Interviewer: This site on a serine/threonine protein kinase from Nocardia stercoris mixes greasy side chains with opposite charges and polar amides, mostly on strands. How does a nanobody satisfy them all?

The target sequence is: MAAAGPAEASTAWGAASVCGSGYWPLDQHSLGISTVYLAYNGSTDCVVNWLDTAHEGQRTFLGADVETAALRQDDYDFYYHYAGPVRLNAPGQCIYWGGMVGTDANHLSGNWQSGASHCN

The starting nanobody is: EVQLVESGGGLVQPGGSLRLSCAASGFTFNIFSMAWFRQAPGKEREGVSGIRTDRGITYYADSVKGRFTISSDNAKNTVYLQMNSLRPEDTAVYYCARGSKFFLTTLDEEDYDYWGKGTLVTVSS

Modelled complex:
Amino acid sequence: MAAAGPAEASTAWGAASVCGSGYWPLDQHSLGISTVYLAYNGSTDCVVNWLDTAHEGQRTFLGADVETAALRQDDYDFYYHYAGPVRLNAPGQCIYWGGMVGTDANHLSGNWQSGASHCN
Amino acid sequence: EVQLVESGGGLVQPGGSLRLSCAASGFTFNIFSMAWFRQAPGKEREGVSGIRTDRGITYYADSVKGRFTISSDNAKNTVYLQMNSLRPEDTAVYYCARGSKFFLTTLDEEDYDYWGKGTLVTVSS
């Protein structure tokens, strides 16, 4: 399916679509030139870190992460659009979610990880 | 440029205490694990303790558990190693190291990519 273009893909619903069928947006956090989106499908949390319109298409260091006390999924590399999706099934557990963006791992222009959140 | 600068080494009697510091610069501190390694004369370098600076999660070699405490001050980009109940076998050059992967929790030397020059700790009776 070629439903999402870059502009609508850099949105909460674009990120949820990347996460998969049945996901809806839950939260987001801006890193300046990208936005970290959290989506949920009723059982599994999913994170996507997506470049804004001005930077999408430019090779950029991006990371997305989600973790619990015991488990972690992450995706860090150079991308042109977004990092992720990264997913964890964490029923009844709090998660920590976040991302990073920069010119390389040593020169980040944004980084953030949540505190304990979405503890369902 | 990534730099790690250790300080606080010295001569101490058995049973004594010493606090090492590692000042870090040139990278985003709060997403990397930091660790202390040590190398005694004629021995291979070994892991001592590490910390995930983002959440303050600590880990230790069995030989130092209960005696050593690692901590960080993220506002100062600094890692500390509080060494208590020191023994002659703790004599070594202590190195600060930065993890090569984000959020690392192991003390495997090959998982660390930047190293300080080390600070000498001598425990002598």

Designer: We can compare each mutant with the incumbent, the best design so far. All structures and binding outcomes here are computed, with no experiment behind them.

Interviewer: What happens with R55Y/F102S/F103K/Y114F?

Designer: Binder R55 forms a salt bridge with target E67 and touches Y96. In CDR3, F102 rests against target F61, Y76, M100 and A105, F103 meets R72 and Y76, and Y114 grazes N106. The mutant is predicted to bind far more weakly. It has no reliable pose, possibly because polar side chains replace both phenylalanines.

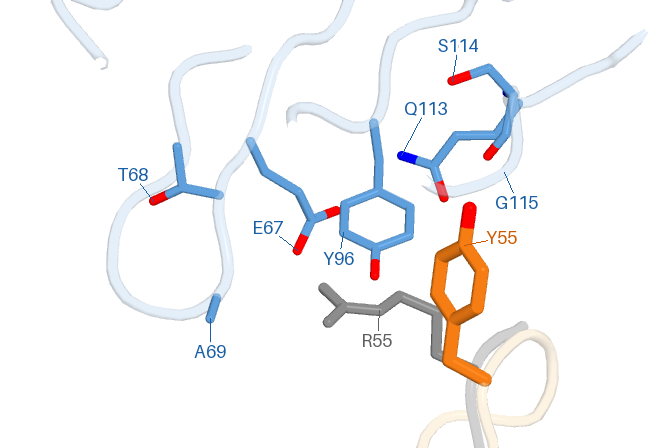
R55Y overlaid on the earlier pose, with the old side chain gray, the new orange, and target residues including E67 and Y96 blue. The close-ups each come from a single predicted structure, whose polar contacts are dashed; the description keeps to bonds found in a majority of the models.

Interviewer: And T28Q/R52K/F102V/D111Y?

Designer: Besides the F102 contacts, this involves R52, which pairs with target E67 near R72, and T28, which skims target N106, L108 and N111. D111 has no lasting partner. The result is a much poorer predicted binder. Its placement is uncertain, and no single change can be blamed.

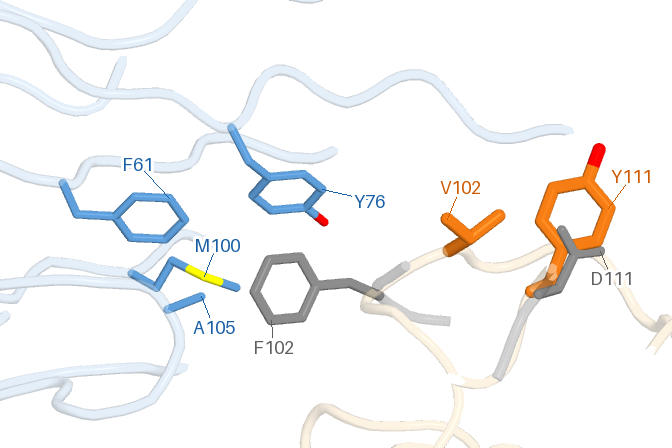
F102V/D111Y overlaid on the earlier pose, with target F61, Y76, M100 and A105.

Interviewer: What about I31V alone?

Designer: I31, in CDR1, lies against target M100, L108 and N111. The change is expected to enhance affinity, so this becomes the incumbent. Valine keeps those partners, binder N30 gains a hydrogen bond to target N111, and binder D54 no longer sits near the like charge of target E67. A shorter side chain may let the loop settle better.

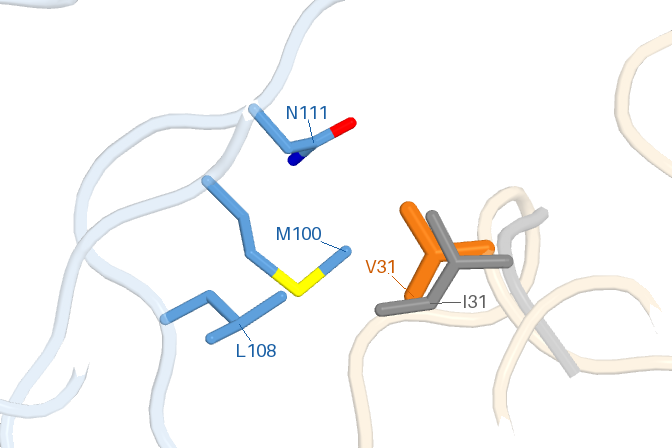
I31V with target M100, L108 and N111.

Interviewer: With V31 in place, how does G26F/F27L/F32L/F103S fare?

Designer: The three CDR1 residues brush target N106, F32 also reaches A105, and F103 now contacts target R72, Y76 and M100. This is expected to be a far weaker binder. No dependable pose emerges; losing the ring at 103 or reshaping CDR1 could be responsible.

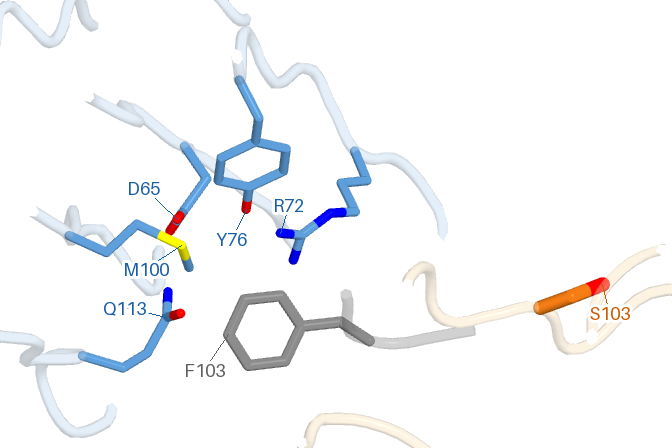
F103S overlaid on the earlier pose, with target R72, Y76 and M100.

Interviewer: What does F102I do?

Designer: F102 covers the target's F61, Y76, M100 and A105 patch, and replacing it is expected to reduce affinity sharply. Isoleucine keeps all but A105, which binder F32 picks up. Being hydrophobic seems insufficient here; a flat ring probably fits the aromatic neighbours better.

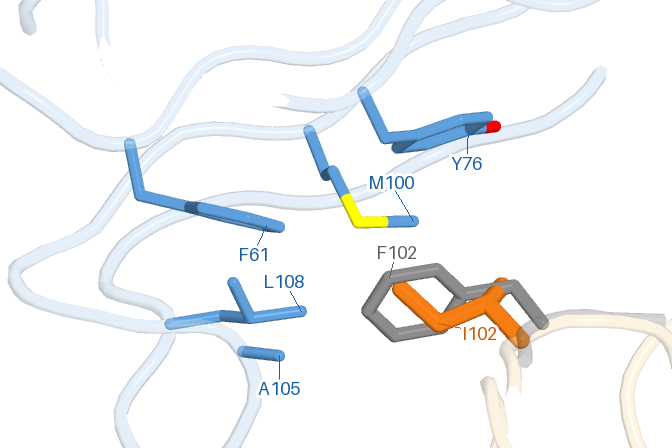
F102I with target F61, Y76, M100 and A105.

Interviewer: And R55G, in CDR2?

Designer: The arginine pairs with target E67 and leans on Y96. Without it, the nanobody is predicted to bind more weakly. Glycine holds neither contact, suggesting that the charge, the long side chain or both contribute.

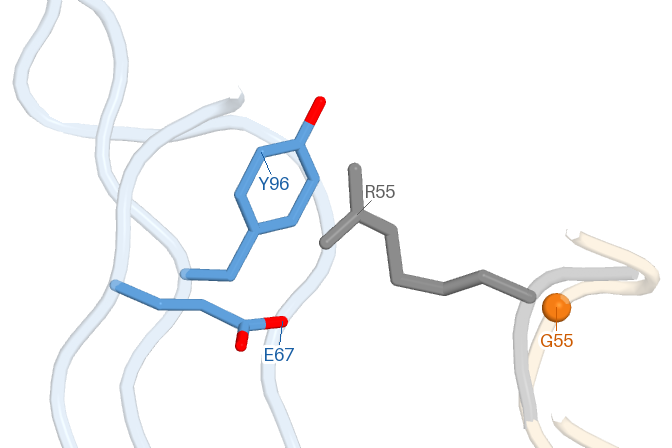
R55G with target E67 and Y96.

Interviewer: How about F27H/T28Y/V31S/R52Y?

Designer: F27 grazes target N106, T28 touches L108, V31 meets M100, L108 and N111, and R52 bridges to E67. This mutant is a far poorer predicted binder. Its contacts are unresolved, though tyrosine cannot supply the salt bridge and serine offers little nonpolar surface.

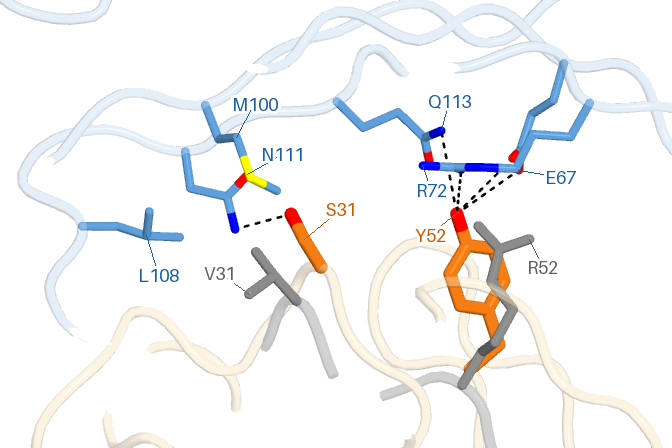
R52Y/V31S with target E67, R72, M100 and L108.

Interviewer: What comes of F27V/D54E/F102L/F103L?

Designer: F27 and D54 lightly touch target N106 and Q113 respectively, while both CDR3 rings contact target Y76 and M100. The set is expected to reduce affinity greatly. There is no trustworthy pose, but the result fits the idea that aliphatic side chains replace these rings poorly.

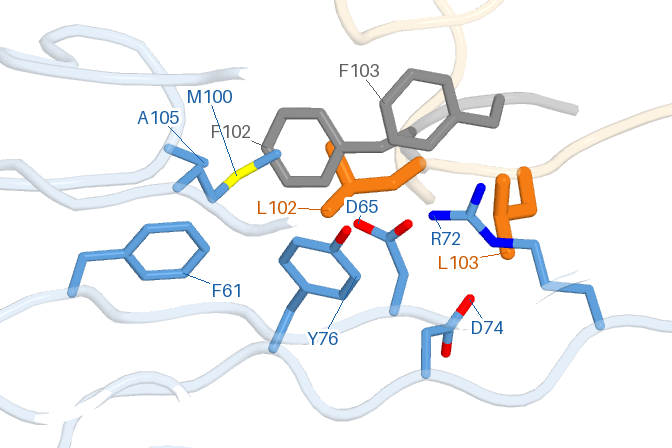
F102L/F103L with target F61, R72, Y76 and M100.

Interviewer: And G26L/F32S/F103L/Y114F?

Designer: G26, F32 and Y114 only skim the target's N106 loop, whereas F103 lies against R72, Y76 and M100. The mutant is predicted to bind much more weakly. It finds no clear placement despite keeping F102, so that ring alone appears insufficient.

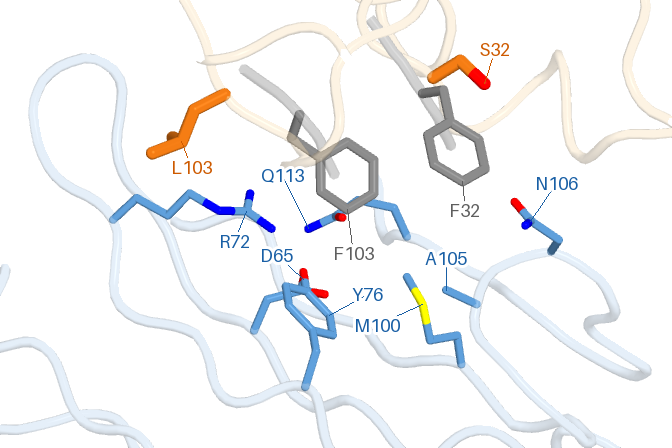
F103L/F32S overlaid on the earlier pose, with target R72, Y76, M100 and N106.

Interviewer: What about T53L/D54N/S100A/F103Y?

Designer: Binder T53 and S100 have no persistent partners, D54 grazes target Q113, and F103 meets target R72, Y76 and M100. This mutant is predicted to bind far more tightly and becomes the incumbent. N54 and R52 both hydrogen-bond to target Q113, and binder T28 gains hydrogen bonds to the backbone of target N106. Y103 keeps R72 and M100 but leaves Y76.

A neutral amide may suit the neighbourhood of acidic E67 better than aspartate, while tyrosine preserves a ring beside R72. The changes arrive together, so none earns individual credit.

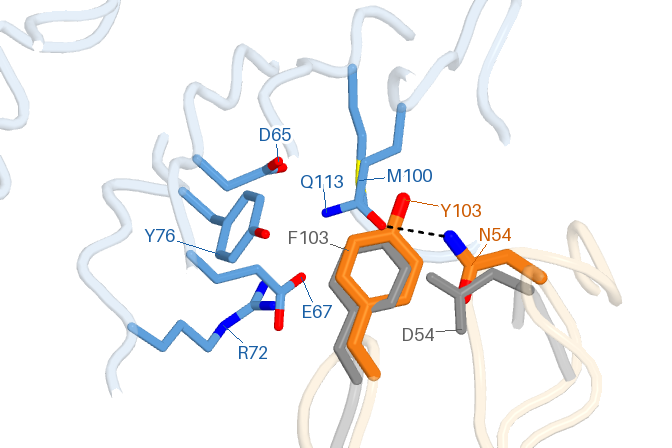
F103Y/D54N with target E67, R72, M100 and Q113.

Interviewer: On that background, what does R52H do?

Designer: R52 links to target E67 and Q113, despite the nearby positive charge of R72. The histidine version is expected to be a much weaker binder. H52 merely brushes Q113, and hydrogen bonds from binder T28 to target N106 and binder R55 to target Y96 are lost. Histidine probably lacks the reach and dependable charge needed for E67.

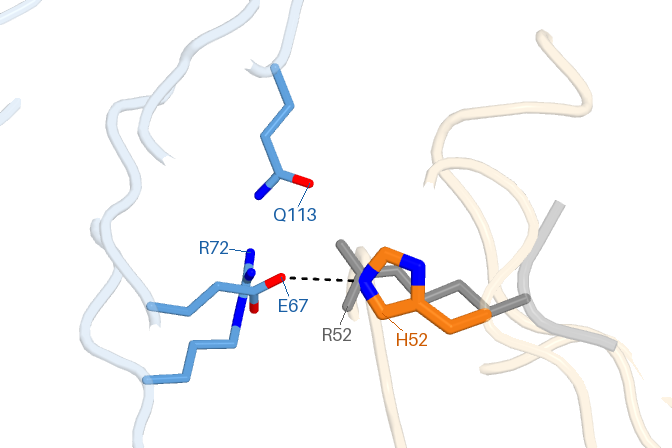
R52H with target E67, R72 and Q113.

Interviewer: And V31W?

Designer: Valine sits among target M100, L108 and N111. Tryptophan makes a far poorer predicted binder. It keeps those partners and adds Y76, but binder F102 loses target A105, Y103 loses M100, and R55 loses its hydrogen bond to Y96. The extra bulk seems to displace other parts of the interface.

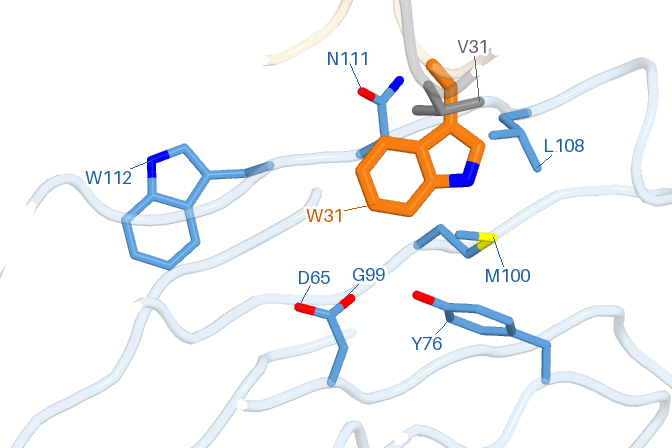
V31W with target Y76, M100, L108 and N111.

Interviewer: How does F102P fare?

Designer: The phenylalanine still spans target F61, Y76, M100 and A105. Proline is expected to reduce affinity. It retains only Y76 and M100, with binder F32 taking up A105, so lost ring coverage is again plausible. The contacts do not explain why this setback is smaller than that of F102I, which has a different parent.

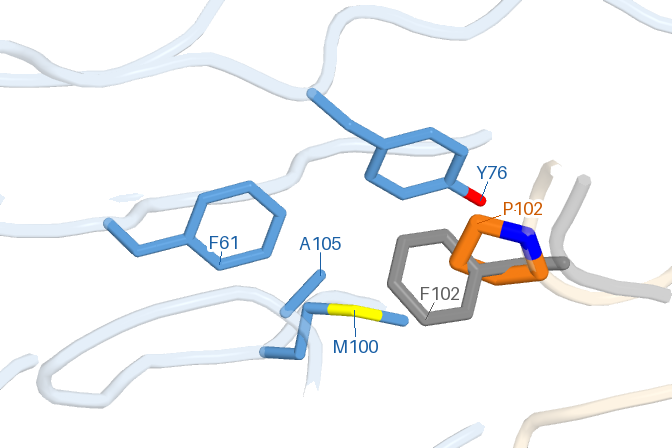
F102P with target F61, Y76, M100 and A105.

Interviewer: What about F27S?

Designer: In the incumbent, F27 rests against target N106. The mutant is predicted to bind far more weakly. Serine gains a hydrogen bond to the N106 backbone, but binder T28 loses one there. The ring may both supply packing and hold CDR1 in shape.

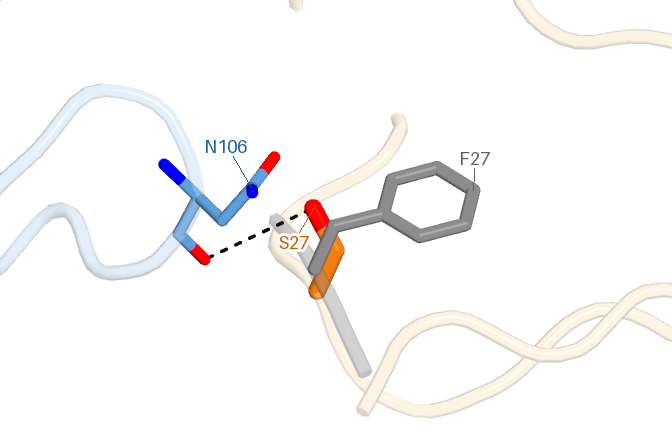
F27S with target N106.

Interviewer: And G26S/V31M/F32L/Y103L?

Designer: G26 skims target N106 and H107, and F32 skims A105 and N106. V31 meets target M100, L108 and N111, while Y103 meets R72 and M100. This is expected to be a much weaker binder. Its pose is uncertain, though extra length at 31 and ring loss at 103 are plausible causes.

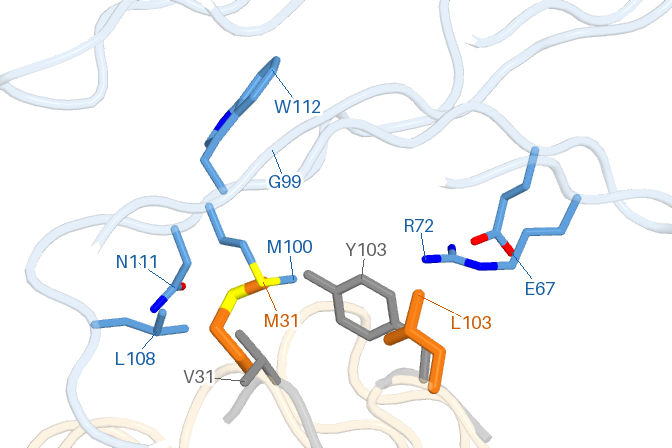
V31M/Y103L with target R72, M100, L108 and N111.

Interviewer: Which design comes out best overall?

Designer: The one carrying I31V/T53L/D54N/S100A/F103Y, a far better predicted binder than the start, with a confidently modelled interface.

Its sequence is: EVQLVESGGGLVQPGGSLRLSCAASGFTFNVFSMAWFRQAPGKEREGVSGIRLNRGITYYADSVKGRFTISSDNAKNTVYLQMNSLRPEDTAVYYCARGAKFYLTTLDEEDYDYWGKGTLVTVSS

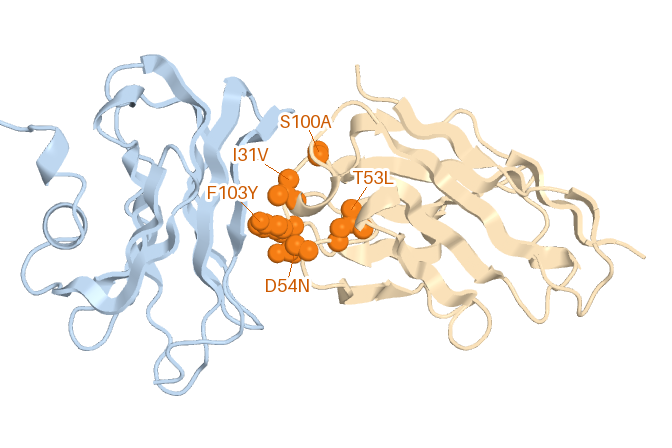
The final complex, with the target pale blue, the binder pale orange, and side chains that differ from the start as orange spheres.

Interviewer: So what does this target want from a binder?

Designer: The predictions favor two rings in CDR3: phenylalanine at 102 over target F61, Y76, M100 and A105, and an aromatic at 103 against R72 and M100. The evidence for 103 is less direct, since it never changes alone.

In CDR2, they favor arginine at 52 for target E67 and Q113, and arginine at 55, which ends up hydrogen-bonded to target Y96. Asparagine at 54 appears to suit Q113.

In CDR1, they favor a compact hydrophobe at 31 and phenylalanine at 27. Hydrogen bonds complete the modelled interface, from binder T28 to the backbone of target N106 and L108, from N30 to target N111, and from CDR3's R98 to target N106.

They disfavor removing the rings, shortening the CDR2 arginines or crowding position 31, even when the replacement makes a new contact of its own.